Designing a nanobody against a bacterial helix-turn-helix regulator

The target is a helix-turn-helix transcriptional regulator from Endozoicomonas atrinae, or possibly one domain of it. The binding site spans an N-terminal strand and the neighboring helices. Every structure and outcome here is a computed prediction, unchecked by experiment.

Target sequence: MITVKGNKYELDCLQVTPRQAEFIILLAEGHSQRQIAAMNGVSYQAVTARLSVVKEKLQANNAVEIVAICFAEGWMRKIQEETHG

Starting nanobody: EVQLVESGGGLVQPGGSLRLSCAASGFTFSNYKVAWFRQAPGKEREGVSGINTGVNLKYYADSVKGRFTISSDNAKNTVYLQMNSLRPEDTAVYYCARRRNDDGVIPLNSEEFYWGKGTLVTVSS

A model of the two together, with the target as the first chain:
């Protein structure tokens, strides 16, 4: 199992791929799908298509619900480390 | 030409620490994904940790989460792997890799990569 760590949240890749988890973390950290596309050097449509696969897998109605499900299932959590460089 | 050079391997006692470096040339780390893999004798090569330097996202295999920390210094085109609380099962040749064809995310599972020669880490009392 792989864990993806962002600046604020981390996500265990139990039901999603590491690629999907990257987008989910960036959404949870407040980035729009267009911002995620720009940050990753991919098209907006590539981001929406990949999130649609996640929506179908998790039976989520939108990206907000994807993030909510990840927290509710305990796959995602706030990073608890203190700031030590 | 893309080159990746690993360094920092060695012999360390259980519970000890090592810092691996991956110096890159022939590309700039911004917008690229770099990963560490390892291969123990008689085992398949496995992904250990990765970093997407463009968005500062870090990936950890469950076996190293909480013990290993990946980071980058983009000015030096170098990725680091800080390995703490080392265990004998961490003994392996560690390889730095960059994905040849990238669609925005580095999986820790093996695909086409540019590979370094590896650096040996031995954890033994």
């Amino acid at each position: 199992m792989i864990t993806v760590k962002g600046n604020k949240y981390e996500l265990d890749c139990l039901q999603v791929t590491p690629r999907q988890a990257e987008f989910i973390i960036l959404l949870a950290e407040g980035h729009s799908q267009r911002q995620i596309a720009a940050m990753n050097g991919v098209s907006y449509q590539a981001v929406t298509a990949r999130l649609s696969v996640v929506k179908e897998k998790l039976q989520a109605n939108n990206a907000v619900e994807i993030v909510a499900i990840c927290f509710a299932e305990g796959w995602m959590r706030k990073i608890q480390e203190e700031t030590h460089g | 030409e893309v080159q990746l050079v690993e360094s920092g391997g060695g012999l360390v006692q259980p519970g000890g620490s090592l810092r691996l470096s991956c110096a890159a040339s022939g590309f700039t780390f911004s917008n690229y994904k770099v990963a560490w893999f390892r291969q123990a004798p008689g085992k398949e090569r496995e992904g250990v940790s990765g970093i997407n330097t463009g968005v500062n996202l870090k990936y950890y295999a469950d076996s190293v989460k909480g013990r290993f920390t990946i980071s980058s210094d983009n000015a030096k085109n170098t990725v680091y792997l800080q390995m703490n609380s080392l265990r004998p099962e961490d003994t392996a040749v560690y390889y730095c890799a960059r994905r040849r064809n990238d669609d925005g995310v580095i999986p820790l599972n093996s695909e086409e990569f540019y590979w370094g020669k590896g650096t040996l880490v031995t954890v033994s009392s």

Numbering runs sequentially along each chain, without an antibody scheme. Mutations are always in the nanobody, and the partners they touch belong to the target. Each variant is built on, and compared with, the best so far: the working design.

Initially, the nanobody's Lys58, Tyr60 and Asp62 make backbone hydrogen bonds with the target's Lys5, Thr3 and Met1, while its CDR2 side chains reach the helices.

We begin with Leu57His + Lys58Thr + Gly104Ala. In CDR2, Leu57 rests against the target's Glu22 and Leu26, and Lys58 pairs with the strand; Gly104 in CDR3 has no steady partner. The modeled complex suggests much looser binding. No reliable pose emerges, perhaps because histidine is too polar for the surface around the target's Leu26.

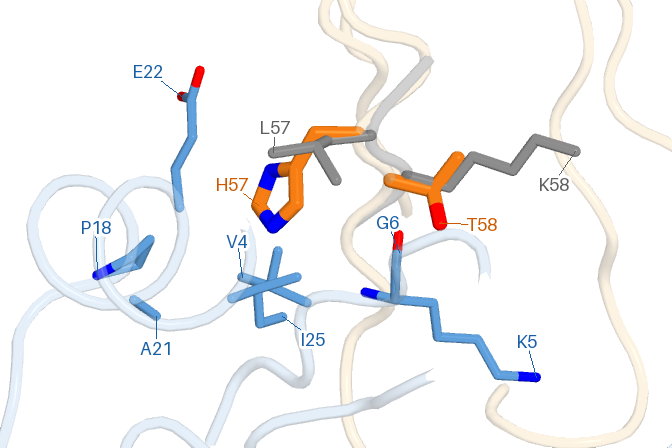
Leu57His + Lys58Thr overlaid on the earlier pose near the target's Lys5, Glu22 and Ile25, with old side chains gray, new ones orange and target residues blue. Here and below, any dashes link polar atoms that lie close in one sampled model; the discussion ignores those that don't recur across predictions.

Leu57His + Tyr59Ile also changes CDR2's Tyr59, which lies against the target's Ile2, Val4 and Pro18 and hydrogen-bonds to Glu22. Engineered into the working design, the pair loosens predicted binding. The pose is uncertain, and isoleucine could not supply that hydrogen bond.

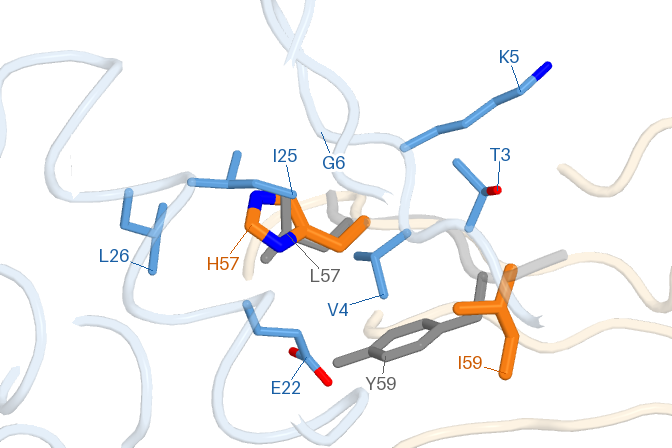
Leu57His + Tyr59Ile near the target's Val4, Glu22 and Leu26.

Lys33Arg + Asp103Ala + Gly104Glu alters CDR1 and CDR3. Of the old residues, only Asp103 reaches the target, grazing Arg19 and Arg50. What the trio does to predicted binding is strengthen it, making this the working design. Arg33 forms a salt bridge with the target's Glu22, despite lying near the like-charged Arg19, and Glu104 forms another with Arg50. Ala103 still brushes Arg19. Charge pairing probably helps, though no single mutation can take credit.

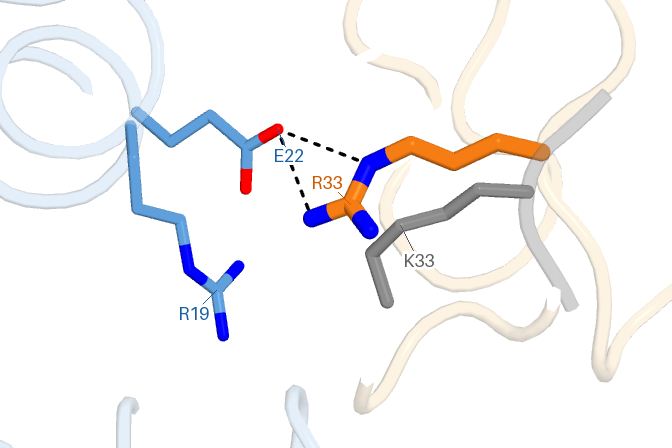
Lys33Arg beside the target's Arg19 and Glu22.

In Asn101Gly + Leu108Gln, both in CDR3, the old asparagine skims the target's Arg19 and Asn40, and the leucine leans on Ile2. The predicted verdict is an equivalent binder, which is not kept. Neither replacement holds a contact, so the old ones seem dispensable.

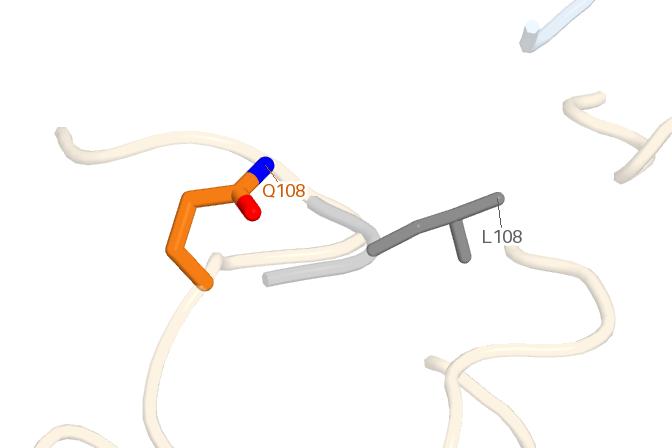
Leu108Gln, with the old binder overlaid on the new pose and no target residue close enough to draw.

Arg33Asn + Leu57Glu replaces the arginine bridging to the target's Glu22 and the leucine beside it. Here's what that does: it sharply lowers predicted affinity. The model cannot place the binder confidently, plausibly because Glu22 loses a positive partner and gains a negative neighbor.

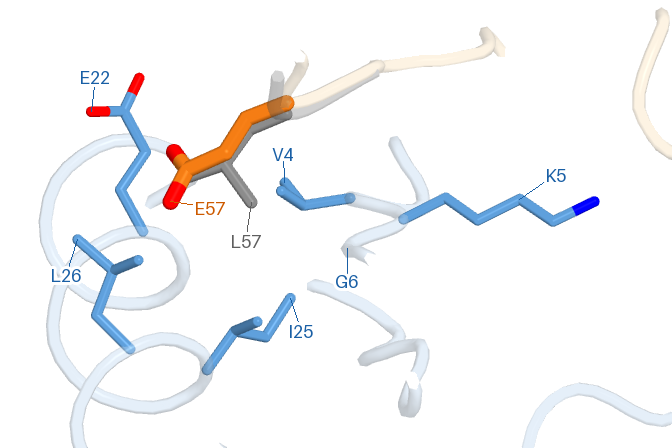
Leu57Glu overlaid on the earlier pose near the target's Glu22, Ile25 and Leu26.

Tyr59Trp + Leu108Val changes two residues touching the target's Ile2; the tyrosine now both packs against and bonds to Glu22. Modeling suggests far looser binding, with no settled pose. Tryptophan may be too bulky between strand and helix.

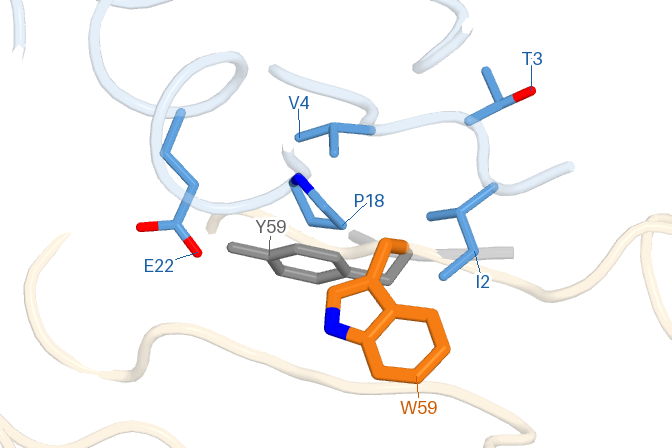
Tyr59Trp near the target's Ile2, Val4, Pro18 and Glu22.

Tyr59Arg + Ile106Leu alters that tyrosine and a CDR3 isoleucine, both in contact with the target's Pro18. In the working design, these mutations greatly loosen predicted binding. The pose is unresolved. Arginine could pair with Glu22, but may replace a ring's packing poorly.

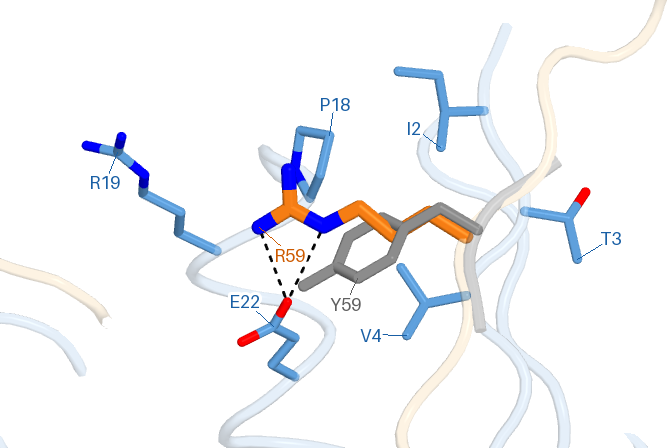
Tyr59Arg near the target's Pro18, Arg19 and Glu22.

Arg33Lys + Tyr59Trp swaps two partners of the target's Glu22. The predicted effect is to weaken binding greatly, leaving no dependable pose. The starting design docks with Lys33, so tryptophan is the likelier cause.

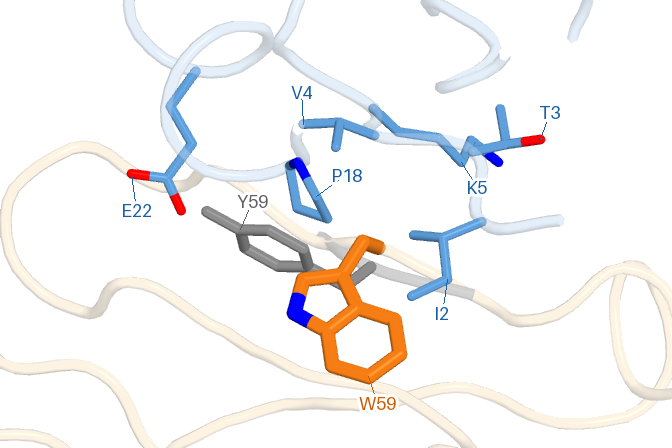
Tyr59Trp among the target's Ile2, Val4, Pro18 and Glu22.

Leu57Asp + Lys58Glu puts acids where the binder meets the target's Glu22, Leu26 and Lys5 backbone. The computed verdict is a badly impaired binder. There is no trustworthy pose, but aspartate would give up hydrophobic packing and probably repel Glu22.

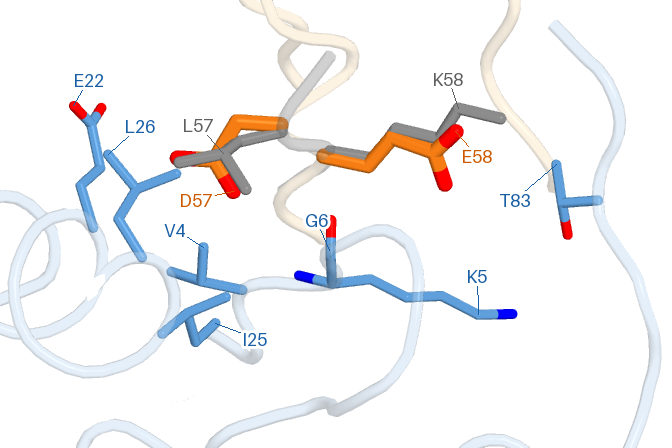
Leu57Asp + Lys58Glu overlaid on the earlier pose near the target's Lys5, Glu22 and Leu26.

Asn52Asp + Leu57Phe + Tyr59Glu changes CDR2 residues around the target's Glu22, which Asn52 now only brushes, along with Asn40. Here the model shows a steep drop in affinity and no clear pose. Acids crowding Glu22 could explain it, leaving phenylalanine's role unknown.

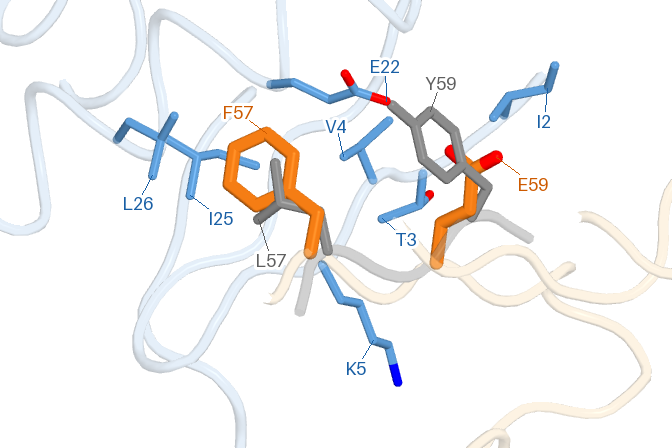
Leu57Phe + Tyr59Glu near the target's Val4, Glu22 and Leu26.

Tyr59Trp + Glu104Arg + Leu108Ile changes both residues on the target's Ile2 and the glutamate paired with Arg50. The modeled complex points to much looser binding, without a convincing pose. Tryptophan again is suspect, and Arg104 could repel the target's Arg50.

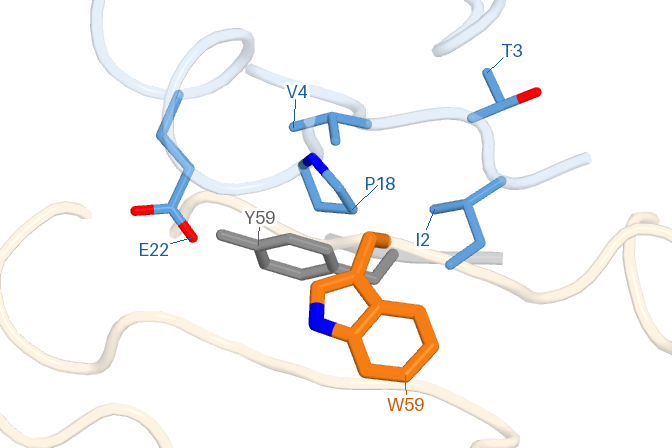
Tyr59Trp beside the target's Ile2, Pro18 and Glu22.

Tyr59Asn + Asn101Asp replaces the ring on the target's Val4 and the light contact with Arg19 and Asn40. Built into the working design, the pair loosens predicted binding. Docking is uncertain; Asn59 may be too small to fill the ring's space.

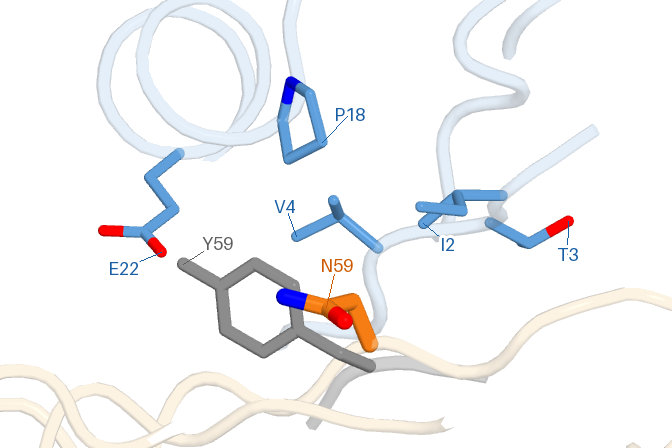
Tyr59Asn near the target's Ile2, Val4 and Glu22.

Val55Trp + Lys58Leu + Tyr59His changes the CDR2 valine on the target's Met39, the lysine pairing with Lys5, and the tyrosine bonded to Glu22. What this does to predicted binding is leave it about as is, and the working design stays. Trp55 covers the target's Leu26, His31 and Met39, Leu58 keeps the backbone bond, and His59 reproduces tyrosine's contacts. A modest ring that can donate a hydrogen bond apparently suits position 59.

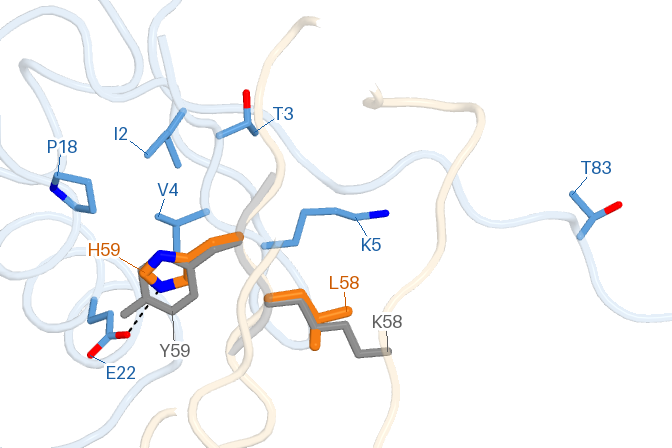
Lys58Leu + Tyr59His near the target's Val4, Lys5, Pro18 and Glu22.

Val55Tyr + Lys58Asp revisits the contacts with the target's Met39 and Lys5. The predicted verdict is an impaired binder with an uncertain pose. Since tryptophan is accommodated at 55, bulk is an unlikely cause; aspartate, a poor strand former, may disturb the backbone pairing.

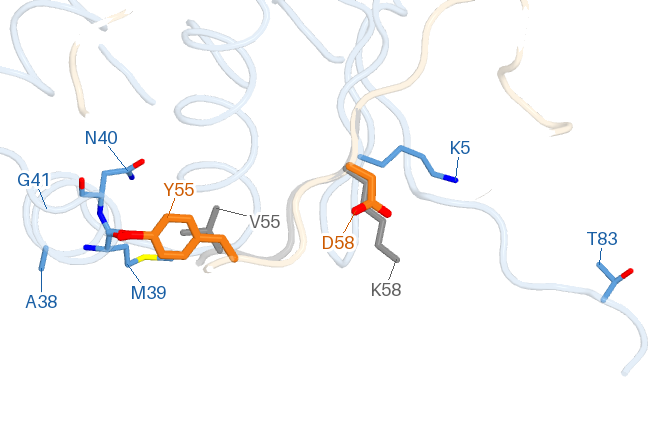
Val55Tyr + Lys58Asp near the target's Lys5, Met39 and Asn40.

Val55Ser + Tyr59Gln + Asp102Ser replaces the valine on the target's Met39, the ring beside Glu22, and a CDR3 aspartate grazing Gly41. Here's the computed result: lower affinity and no firm pose. Lost hydrophobic packing at 55 or 59 may be responsible.

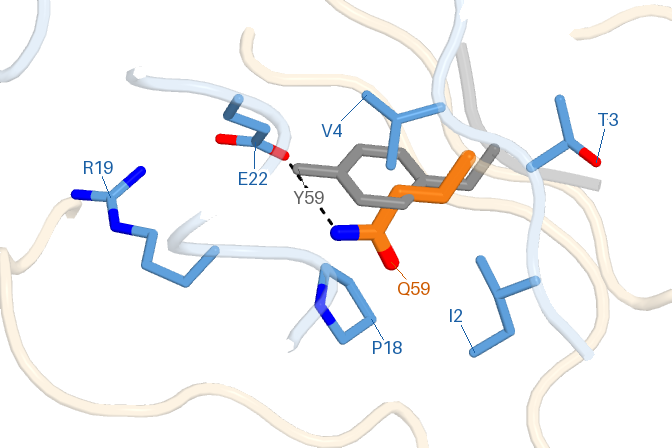
Tyr59Gln near the target's Val4, Pro18 and Glu22.

Asn56Tyr + Leu57Ile changes a CDR2 asparagine just reaching the target's Lys5 and Asn7, and the leucine on Glu22 and Leu26. The modeled complex suggests tighter binding, and both are carried forward. Tyr56 lies against the target's Gly6, Asn7 and Leu26 and hydrogen-bonds to Glu29 and His31. Ile57 adds the target's Ile25 to leucine's contacts, while Tyr59 stops packing against Glu22. The pair seems to cover the helix surface more fully.

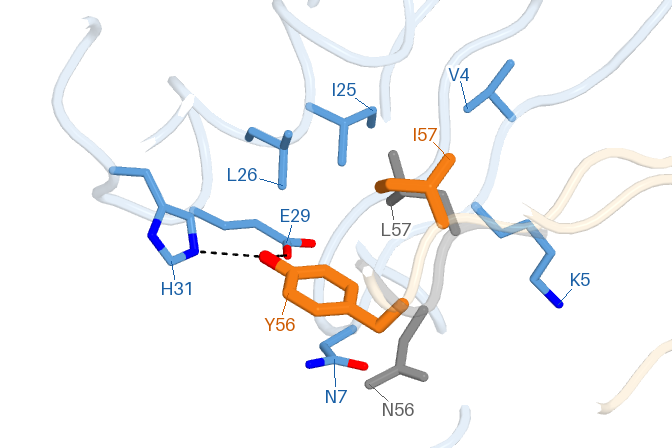
Asn56Tyr + Leu57Ile near the target's Asn7, Ile25, Leu26, Glu29 and His31.

Val105Pro + Pro107Ser changes CDR3 residues with no steady partners. Introduced into the working design, they tighten predicted binding and are kept. Pro105 settles against the target's Arg19, while Ser107 makes no lasting contact. Moving the proline may shape the loop to fit along the arginine.

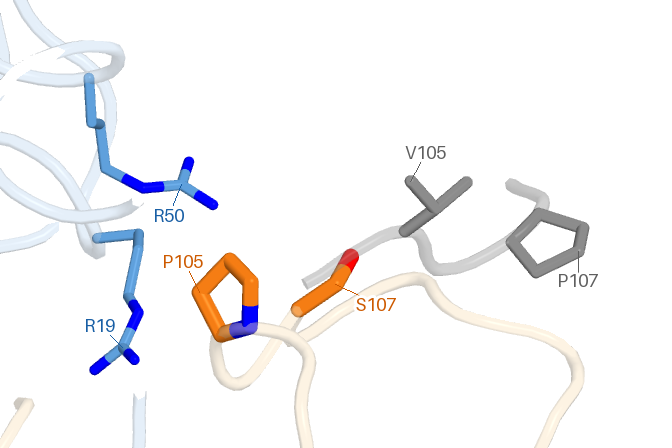
Val105Pro + Pro107Ser near the target's Arg19 and Arg50, with the old binder overlaid on the new pose.

Tyr56Asn + Glu111Asn replaces the ring bonded to the target's Glu29 and His31 and a CDR3 glutamate with no stable contact. What this does to predicted binding is weaken it. Asn56 again only grazes the target's Lys5 and Asn7. Position 111 stays out of contact, so losing the tyrosine is the likely cause.

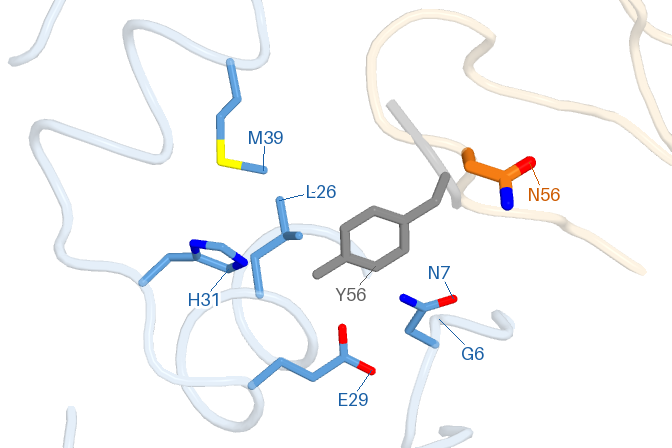
Tyr56Asn near the target's Asn7, Leu26, Glu29 and His31.

The best design overall carries Lys33Arg + Asn56Tyr + Leu57Ile + Asp103Ala + Gly104Glu + Val105Pro + Pro107Ser. It is predicted to bind far better than the start, with moderate confidence in the interface.

Final nanobody: EVQLVESGGGLVQPGGSLRLSCAASGFTFSNYRVAWFRQAPGKEREGVSGINTGVYIKYYADSVKGRFTISSDNAKNTVYLQMNSLRPEDTAVYYCARRRNDAEPISLNSEEFYWGKGTLVTVSS

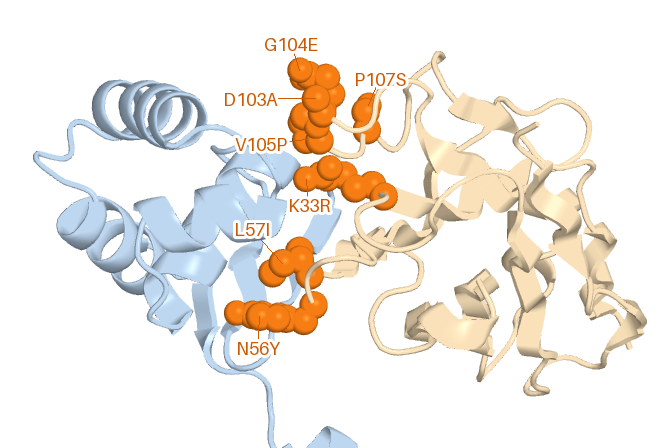
The final complex, with the target pale blue, the binder pale orange and changed side chains as orange spheres.

The predictions favor a binder that pairs its backbone with the target's N-terminal strand through positions 58, 60 and 62, with Lys65 bridging to the target's Asp12. Position 59 wants tyrosine, or possibly histidine, to pack on Ile2, Val4 and Pro18 and bond to Glu22, which the binder's Asn52 also engages. Hydrophobic residues at 55 and 57 cover Met39, Ile25 and Leu26, and tyrosine at 56 reaches Glu29 and His31.

Proline at 105 appears to suit the target's Arg19. Arg33 and Glu104 come with an improved design, but neither salt bridge persists in the final model, where Arg33 bonds to the target's Asn40 instead. Although no mutation is tested alone, the predictions argue against acids near Glu22 or at 58, polar residues at 57, and tryptophan or ringless side chains at 59.